A nanobody against a Photobacterium ganghwense SH3 domain-containing protein

The target was an SH3 domain-containing protein from Photobacterium ganghwense, or possibly one domain of it. Its site combined aromatic side chains on strands with loops bearing several glutamates.

Target sequence: MKLYKVTRQHRSEYPHPIHFAKGATLFVGEEYQGQEEWHNWFYCRTEDGAAGWVPEQIFKRITNDTAIALKSYTARELNVDEGDTLYGSTRMNGWIWCEFPNCSNKVETSGWVPIDNLTDACTLTQC

Starting nanobody (VHH): EVQLVESGGGLVQAGGSLRLSCAASGSISIILLMGWYRQAPGKQRVVVASISYEGYTDYSNSVKGRFTISRDNAKNTVYLQMNSLKPEDTAVYYCWLRTISGNKYWGQGTQVTVSS

Folding the sequences together gives this model.
Amino acid sequence: MKLYKVTRQHRSEYPHPIHFAKGATLFVGEEYQGQEEWHNWFYCRTEDGAAGWVPEQIFKRITNDTAIALKSYTARELNVDEGDTLYGSTRMNGWIWCEFPNCSNKVETSGWVPIDNLTDACTLTQC
Amino acid sequence: EVQLVESGGGLVQAGGSLRLSCAASGSISIILLMGWYRQAPGKQRVVVASISYEGYTDYSNSVKGRFTISRDNAKNTVYLQMNSLKPEDTAVYYCWLRTISGNKYWGQGTQVTVSS
């Protein structure tokens, strides 16, 4: 994990982010071949009816229409304010999975934050 | 880049209806969220409604039950059906969107005027 500082606030306005466990069956639909430096996004549905855009590297296709999740995933985003300090781990398709180091008063303590809203704080404290 | 064009504004009597539309064009990645803000004269811009790619909607309390948001994902277009209009709904209505990368874009706005 690395230490990041938030340079611009982010608000999750995404009301029902898709989530599923490793090994879940996914129904795979529309592909987006984007401009991002990463892999494609696919519009997926879970067996319980949740839907959302999922990065290609999260799943393995079984048929044209179905896949198995290679890892647990959620599209949940984290609400952050300018000046917040976060631990960041996995980077995926322009997002970093982040968590608050001190989160006793937060409703959500972890989630995706856009890389563009963050700066590396390592040189100030940890390097 | 992304451009947003609103249409459907105008002058209407109290109790009337209008339908706003907003089409997004340009180099568009996945649009996760589309919605409407409004700004009355001398006031701050406030949320009216939003809709996700999946079809989940959210409304401010002041418009709930009177306004209906919808979207056409194939046309990258969002709509706002406004019924039972009141003079306090008078404002410039701004379309907005947010992409999967977190970037937000606003339109130039369309005037809605509700006369009493």

Numbering runs sequentially along each chain, rather than by an antibody scheme. Initially, the binder's CDR1 lay against target Tyr32, Trp41, Trp53, Glu13 and Tyr14, CDR2 reached target Pro15, His16 and Tyr43, and CDR3 met tryptophans and glutamates. All structures and binding effects came from computed models of the interface, not from measurement.

Round 1. It seemed that I100M, placed in the starting design, was very unfavorable to predicted binding. In CDR3, Ile100 had rested on target Trp41 and Trp53, with a backbone hydrogen bond to Trp95. The methionine variant could not be placed reliably, perhaps because these rings suit a branched, less flexible side chain.

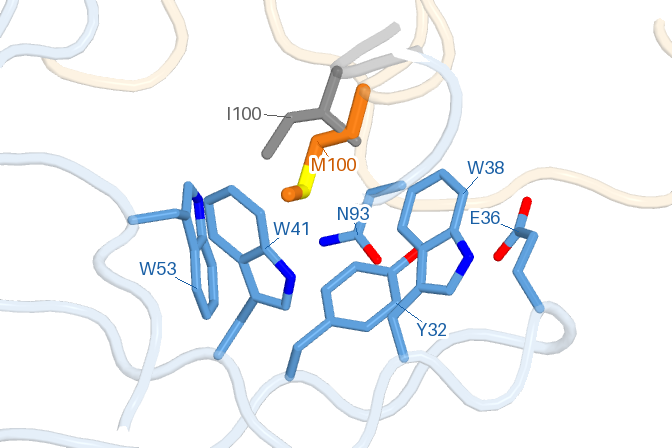
I100M near target Trp41 and Trp53, with the old side chain gray, the new one orange and target residues blue. These views use one predicted model apiece and draw its polar contacts as dashes; a bond that most other predictions lack is treated as absent in the text.

Round 2. With Y56N, predicted binding went down sharply. Tyr56 in CDR2 had leaned on target His16, and the variant found no dependable orientation. A small amide probably could not replace the ring's broad face.

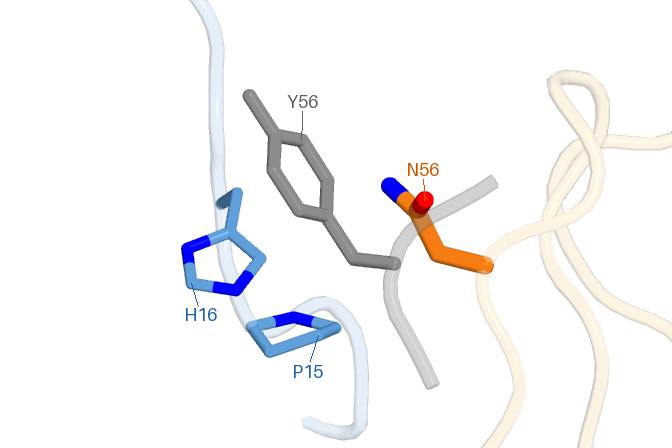
Y56N beside target Pro15 and His16.

Round 3. Once L32V+Y56F was made, the modelled interaction was undermined. Binder Leu32 in CDR1 had touched target Trp53, and binder Tyr56 target His16. The variant's placement was uncertain, and either the shortened side chain or the missing hydroxyl could have been responsible.

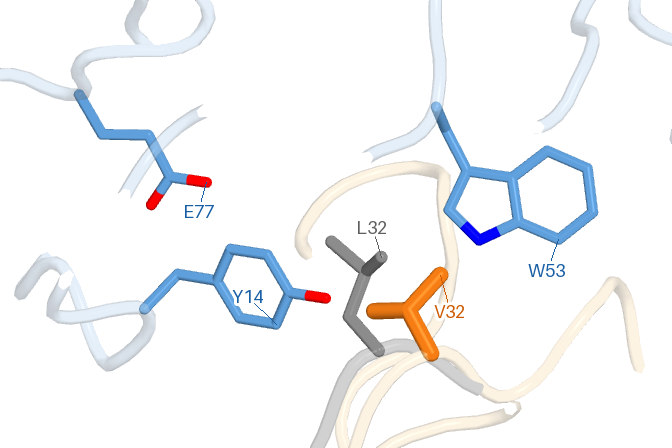
L32V near target Tyr14, Trp53 and Glu77.

Round 4. I30Y+I100D appeared strongly unfavorable to predicted binding. Both binder isoleucines had sat against target Trp41 and Trp53, with Ile30 also meeting target Tyr32. No reliable complex emerged; burying a carboxylate among rings may have been costly, or the tyrosine too bulky.

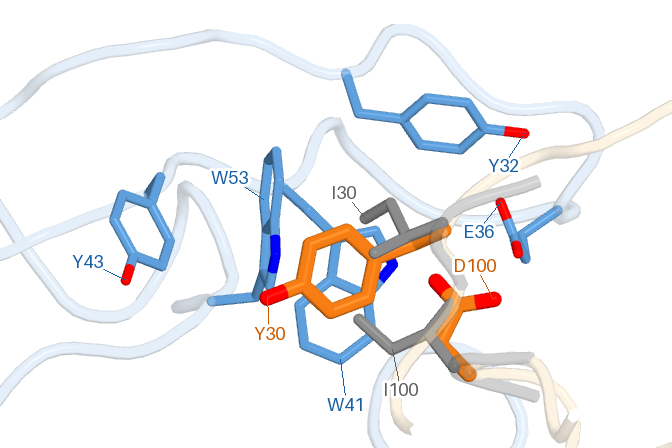
I30Y+I100D laid onto the earlier design's pose, near target Tyr32, Trp41 and Trp53.

Round 5. With N103F, predicted binding went up. Asn103 in CDR3 had lacked a consistent partner, whereas phenylalanine reached target Asp116, plausibly extending the covered surface without sacrificing anything. This variant became the current lead.

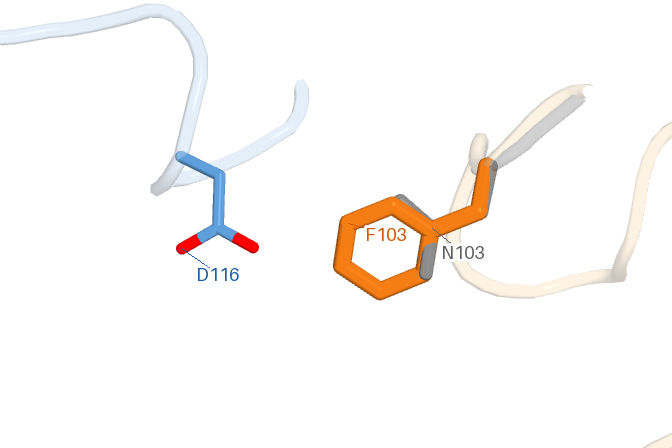
N103F beside target Asp116.

Round 6. Once S29T was made, the modelled interaction was about as strong as in the current lead. Either CDR1 residue lay against target Tyr32, so the extra methyl seemed merely tolerated. Binder Tyr56 also picked up target Pro15, but the change was not kept.

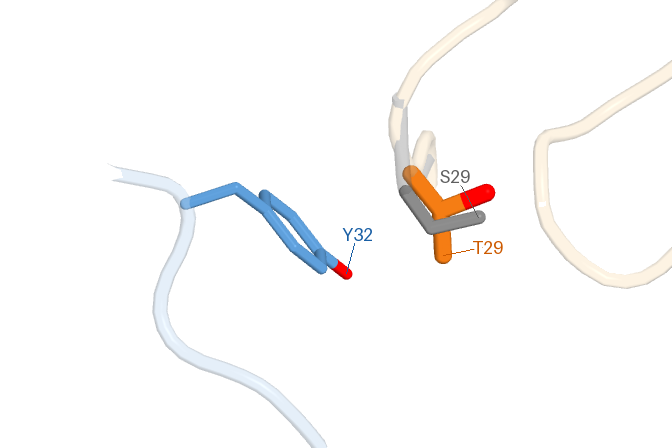
S29T beside target Tyr32.

Round 7. It seemed that S101I, placed in the current lead, was unfavorable to predicted binding. Ser101 in CDR3 had only grazed target Trp38, Trp95 and Pro114. Isoleucine settled against Trp38, and binder Tyr37 gained a hydrogen bond to target Glu13, so the contacts did not explain the loss.

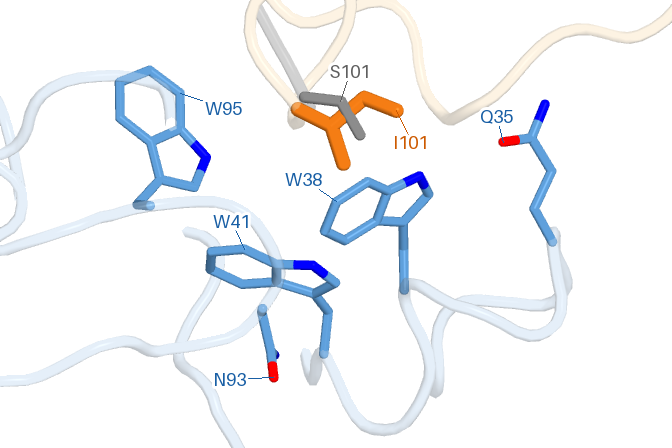
S101I near target Trp38, Trp41 and Trp95.

Round 8. With S29G+Y53K, predicted binding fell steeply. Binder Tyr53 in CDR2 had hydrogen-bonded to target Glu30 and lain against target Tyr43 and Trp53; lysine offered only a salt bridge to Glu30. Glycine loosened the contact with target Tyr32, the nanobody shifted, and its Glu54 lost target Tyr14 and Ala51. The new ion pair apparently could not repay these combined losses.

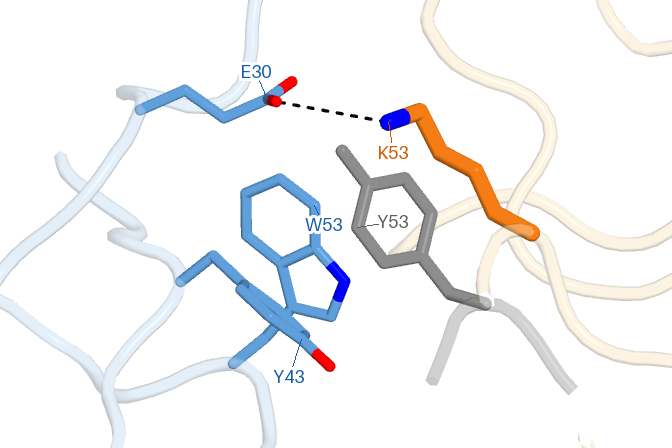
Y53K near target Glu30, Tyr43 and Trp53.

Round 9. Once L33I+E54D was made, the modelled interaction was badly undermined. Binder residue 33 kept its contacts with target Glu13 and Tyr14. In CDR2, the shorter Asp54 hydrogen-bonded to target Tyr43 instead of Tyr14 and no longer lay against Tyr14, Ala51 or Gly52. Lost reach was a plausible cause, though neither change was tested alone.

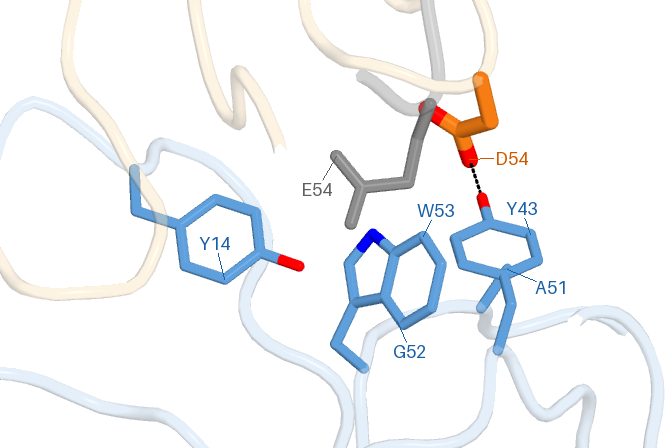
E54D near target Tyr14, Tyr43 and Ala51.

Round 10. I31R appeared favorable to predicted binding. Ile31 in CDR1 had made no lasting contact; arginine formed a salt bridge with target Glu30, lay along target Tyr43 and Trp53, and made a backbone hydrogen bond to the latter. The nanobody moved, its Ser29 gaining hydrogen bonds to the backbone of target Gln33, while its Ile30 left target Tyr32 and Trp53 and its Tyr53 released target Glu30. A long cation suits an acid flanked by rings, which probably outweighed those losses and the nearby positive charge of target Arg45. I31R joined N103F in the current lead.

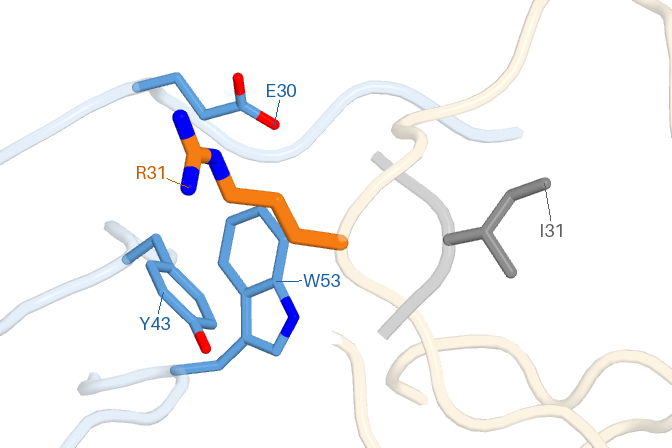
I31R near target Glu30, Tyr43 and Trp53, with the old binder laid onto the new pose.

Round 11. With G102W, predicted binding went down. Gly102 in CDR3 had just brushed target Trp95, while tryptophan reached target His10, Glu13 and Pro114. Binder Ile100 and Ser101 gained target Trp38, but Ile100 lost a backbone hydrogen bond to target Tyr32, suggesting that the bulk distorted the loop.

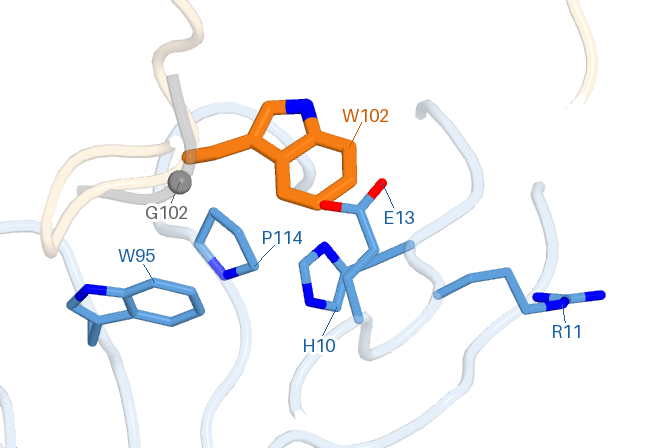
G102W near target His10, Glu13, Trp95 and Pro114.

Round 12. Once E54Y was made, the modelled interaction was greatly weakened. By now binder Glu54 had a hydrogen bond to target Tyr43 and a salt bridge with target Arg45. Tyrosine touched both, along with target Ala51, but made neither bond, so the carboxylate seemed to matter more than bulk.

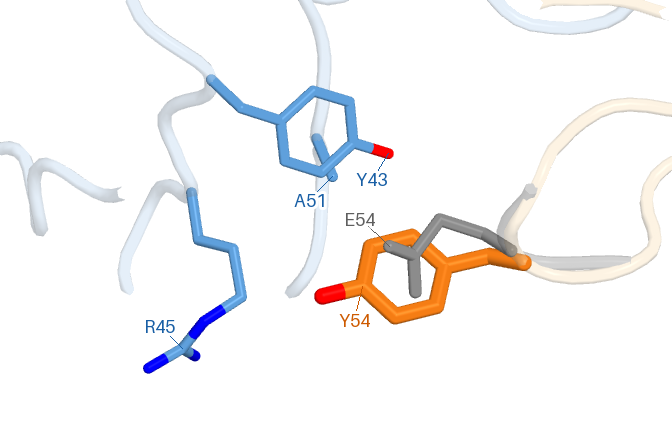
E54Y near target Tyr43, Arg45 and Ala51.

Round 13. It seemed that Y56W, placed in the current lead, was inconsequential for predicted binding. Either ring covered target Pro15 and His16, consistent with a need for an aromatic face and no reward for extra size. Tyrosine stayed.

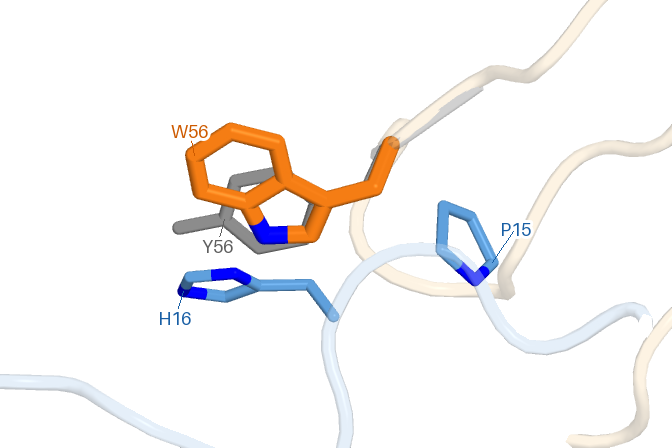
Y56W beside target Pro15 and His16.

Round 14. With L33P+Y53A, predicted binding rose. Proline kept leucine's contacts with target Glu13 and Tyr14, and alanine, like the tyrosine by this stage, only skimmed target Tyr43. Binder Arg98 gained packing against target Glu13, while binder Tyr37 and Ser50 lost hydrogen bonds to it and binder Asp58 left target Pro15. Proline may have stiffened CDR1, but the contacts gave no clear explanation, and neither change could be credited alone. Both entered the current lead.

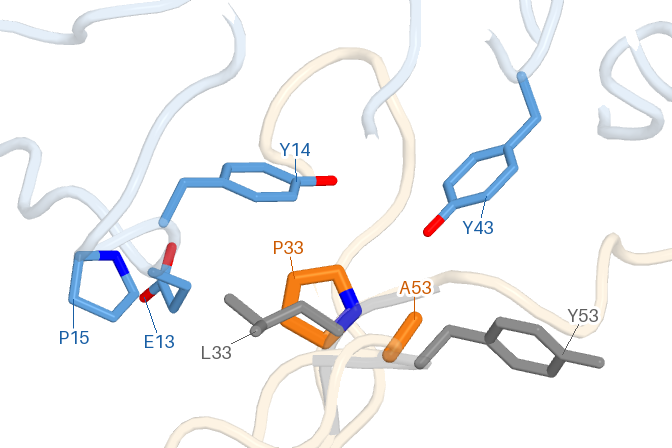
L33P+Y53A near target Glu13, Tyr14, Pro15 and Tyr43.

Round 15. Once P33M+G102R was made, the modelled interaction was severely undermined. Methionine still met target Glu13 and Tyr14; arginine pressed against target Trp95 and Pro114 but approached target Arg8. Packing was lost between binder Ser29 and target Tyr32, and between binder Arg98 and target Glu13. Charge repulsion, crowding or the loss of proline's rigidity could each have contributed.

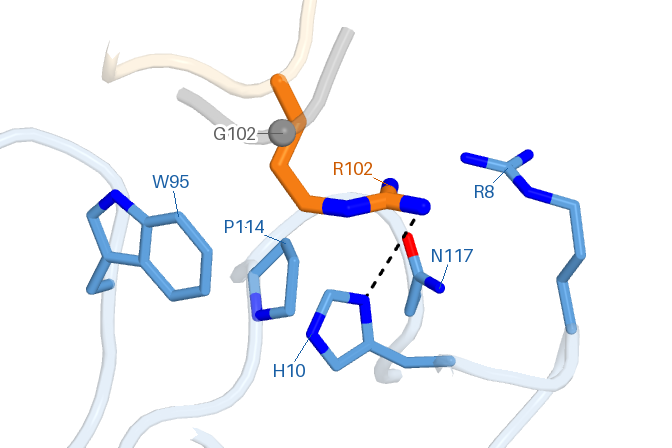
G102R near target Arg8, Trp95 and Pro114.

Round 16. S29W appeared unfavorable to predicted binding. Binder Ser29 had nestled against target Tyr32 and Trp53 and hydrogen-bonded to the backbone of target Gln33. Tryptophan touched Tyr32 and Gln33 without those bonds, probably being too large for so close an approach.

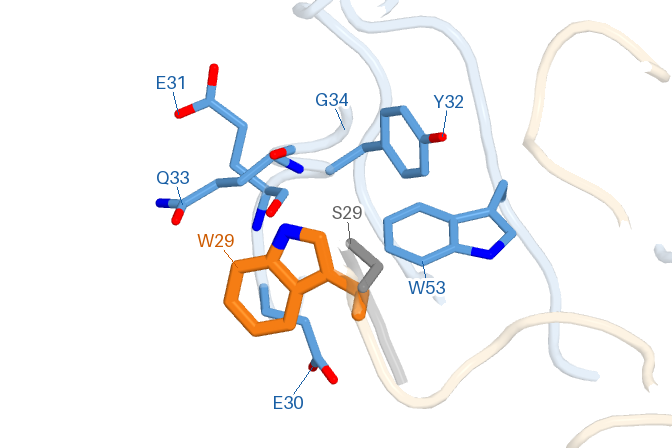
S29W near target Tyr32, Gln33 and Trp53.

The best design carried I31R+L33P+Y53A+N103F. It was predicted to bind far better than the start, with a confidently modelled interface.

Final sequence: EVQLVESGGGLVQAGGSLRLSCAASGSISIRLPMGWYRQAPGKQRVVVASISAEGYTDYSNSVKGRFTISRDNAKNTVYLQMNSLKPEDTAVYYCWLRTISGFKYWGQGTQVTVSS

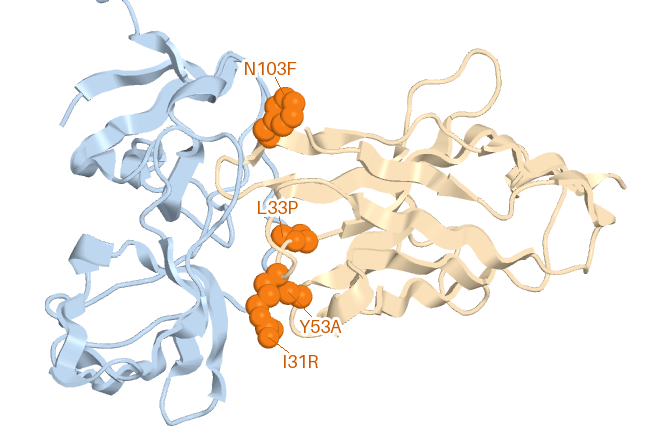
The whole final complex, with the target pale blue, the binder pale orange and side chains differing from the start as orange spheres.

The predictions favored a binder with Arg31 against target Glu30, Tyr43 and Trp53, and branched aliphatic Leu32 and Ile100 on the target's aromatic patch around Tyr32 and Trp53. They also favored a small residue at binder position 29, glutamate at 54 near target Tyr43, tyrosine or tryptophan at 56 over target Pro15 and His16, phenylalanine at 103, and Pro33 together with Ala53. Binder Arg98 paired with target Glu13 and Glu77, and binder Lys104 with Glu13, though neither was varied. The models argued against replacing binder Ile100 or Glu54, removing the ring at 56, or putting bulky side chains at 29, 101 or 102, even where these made new contacts.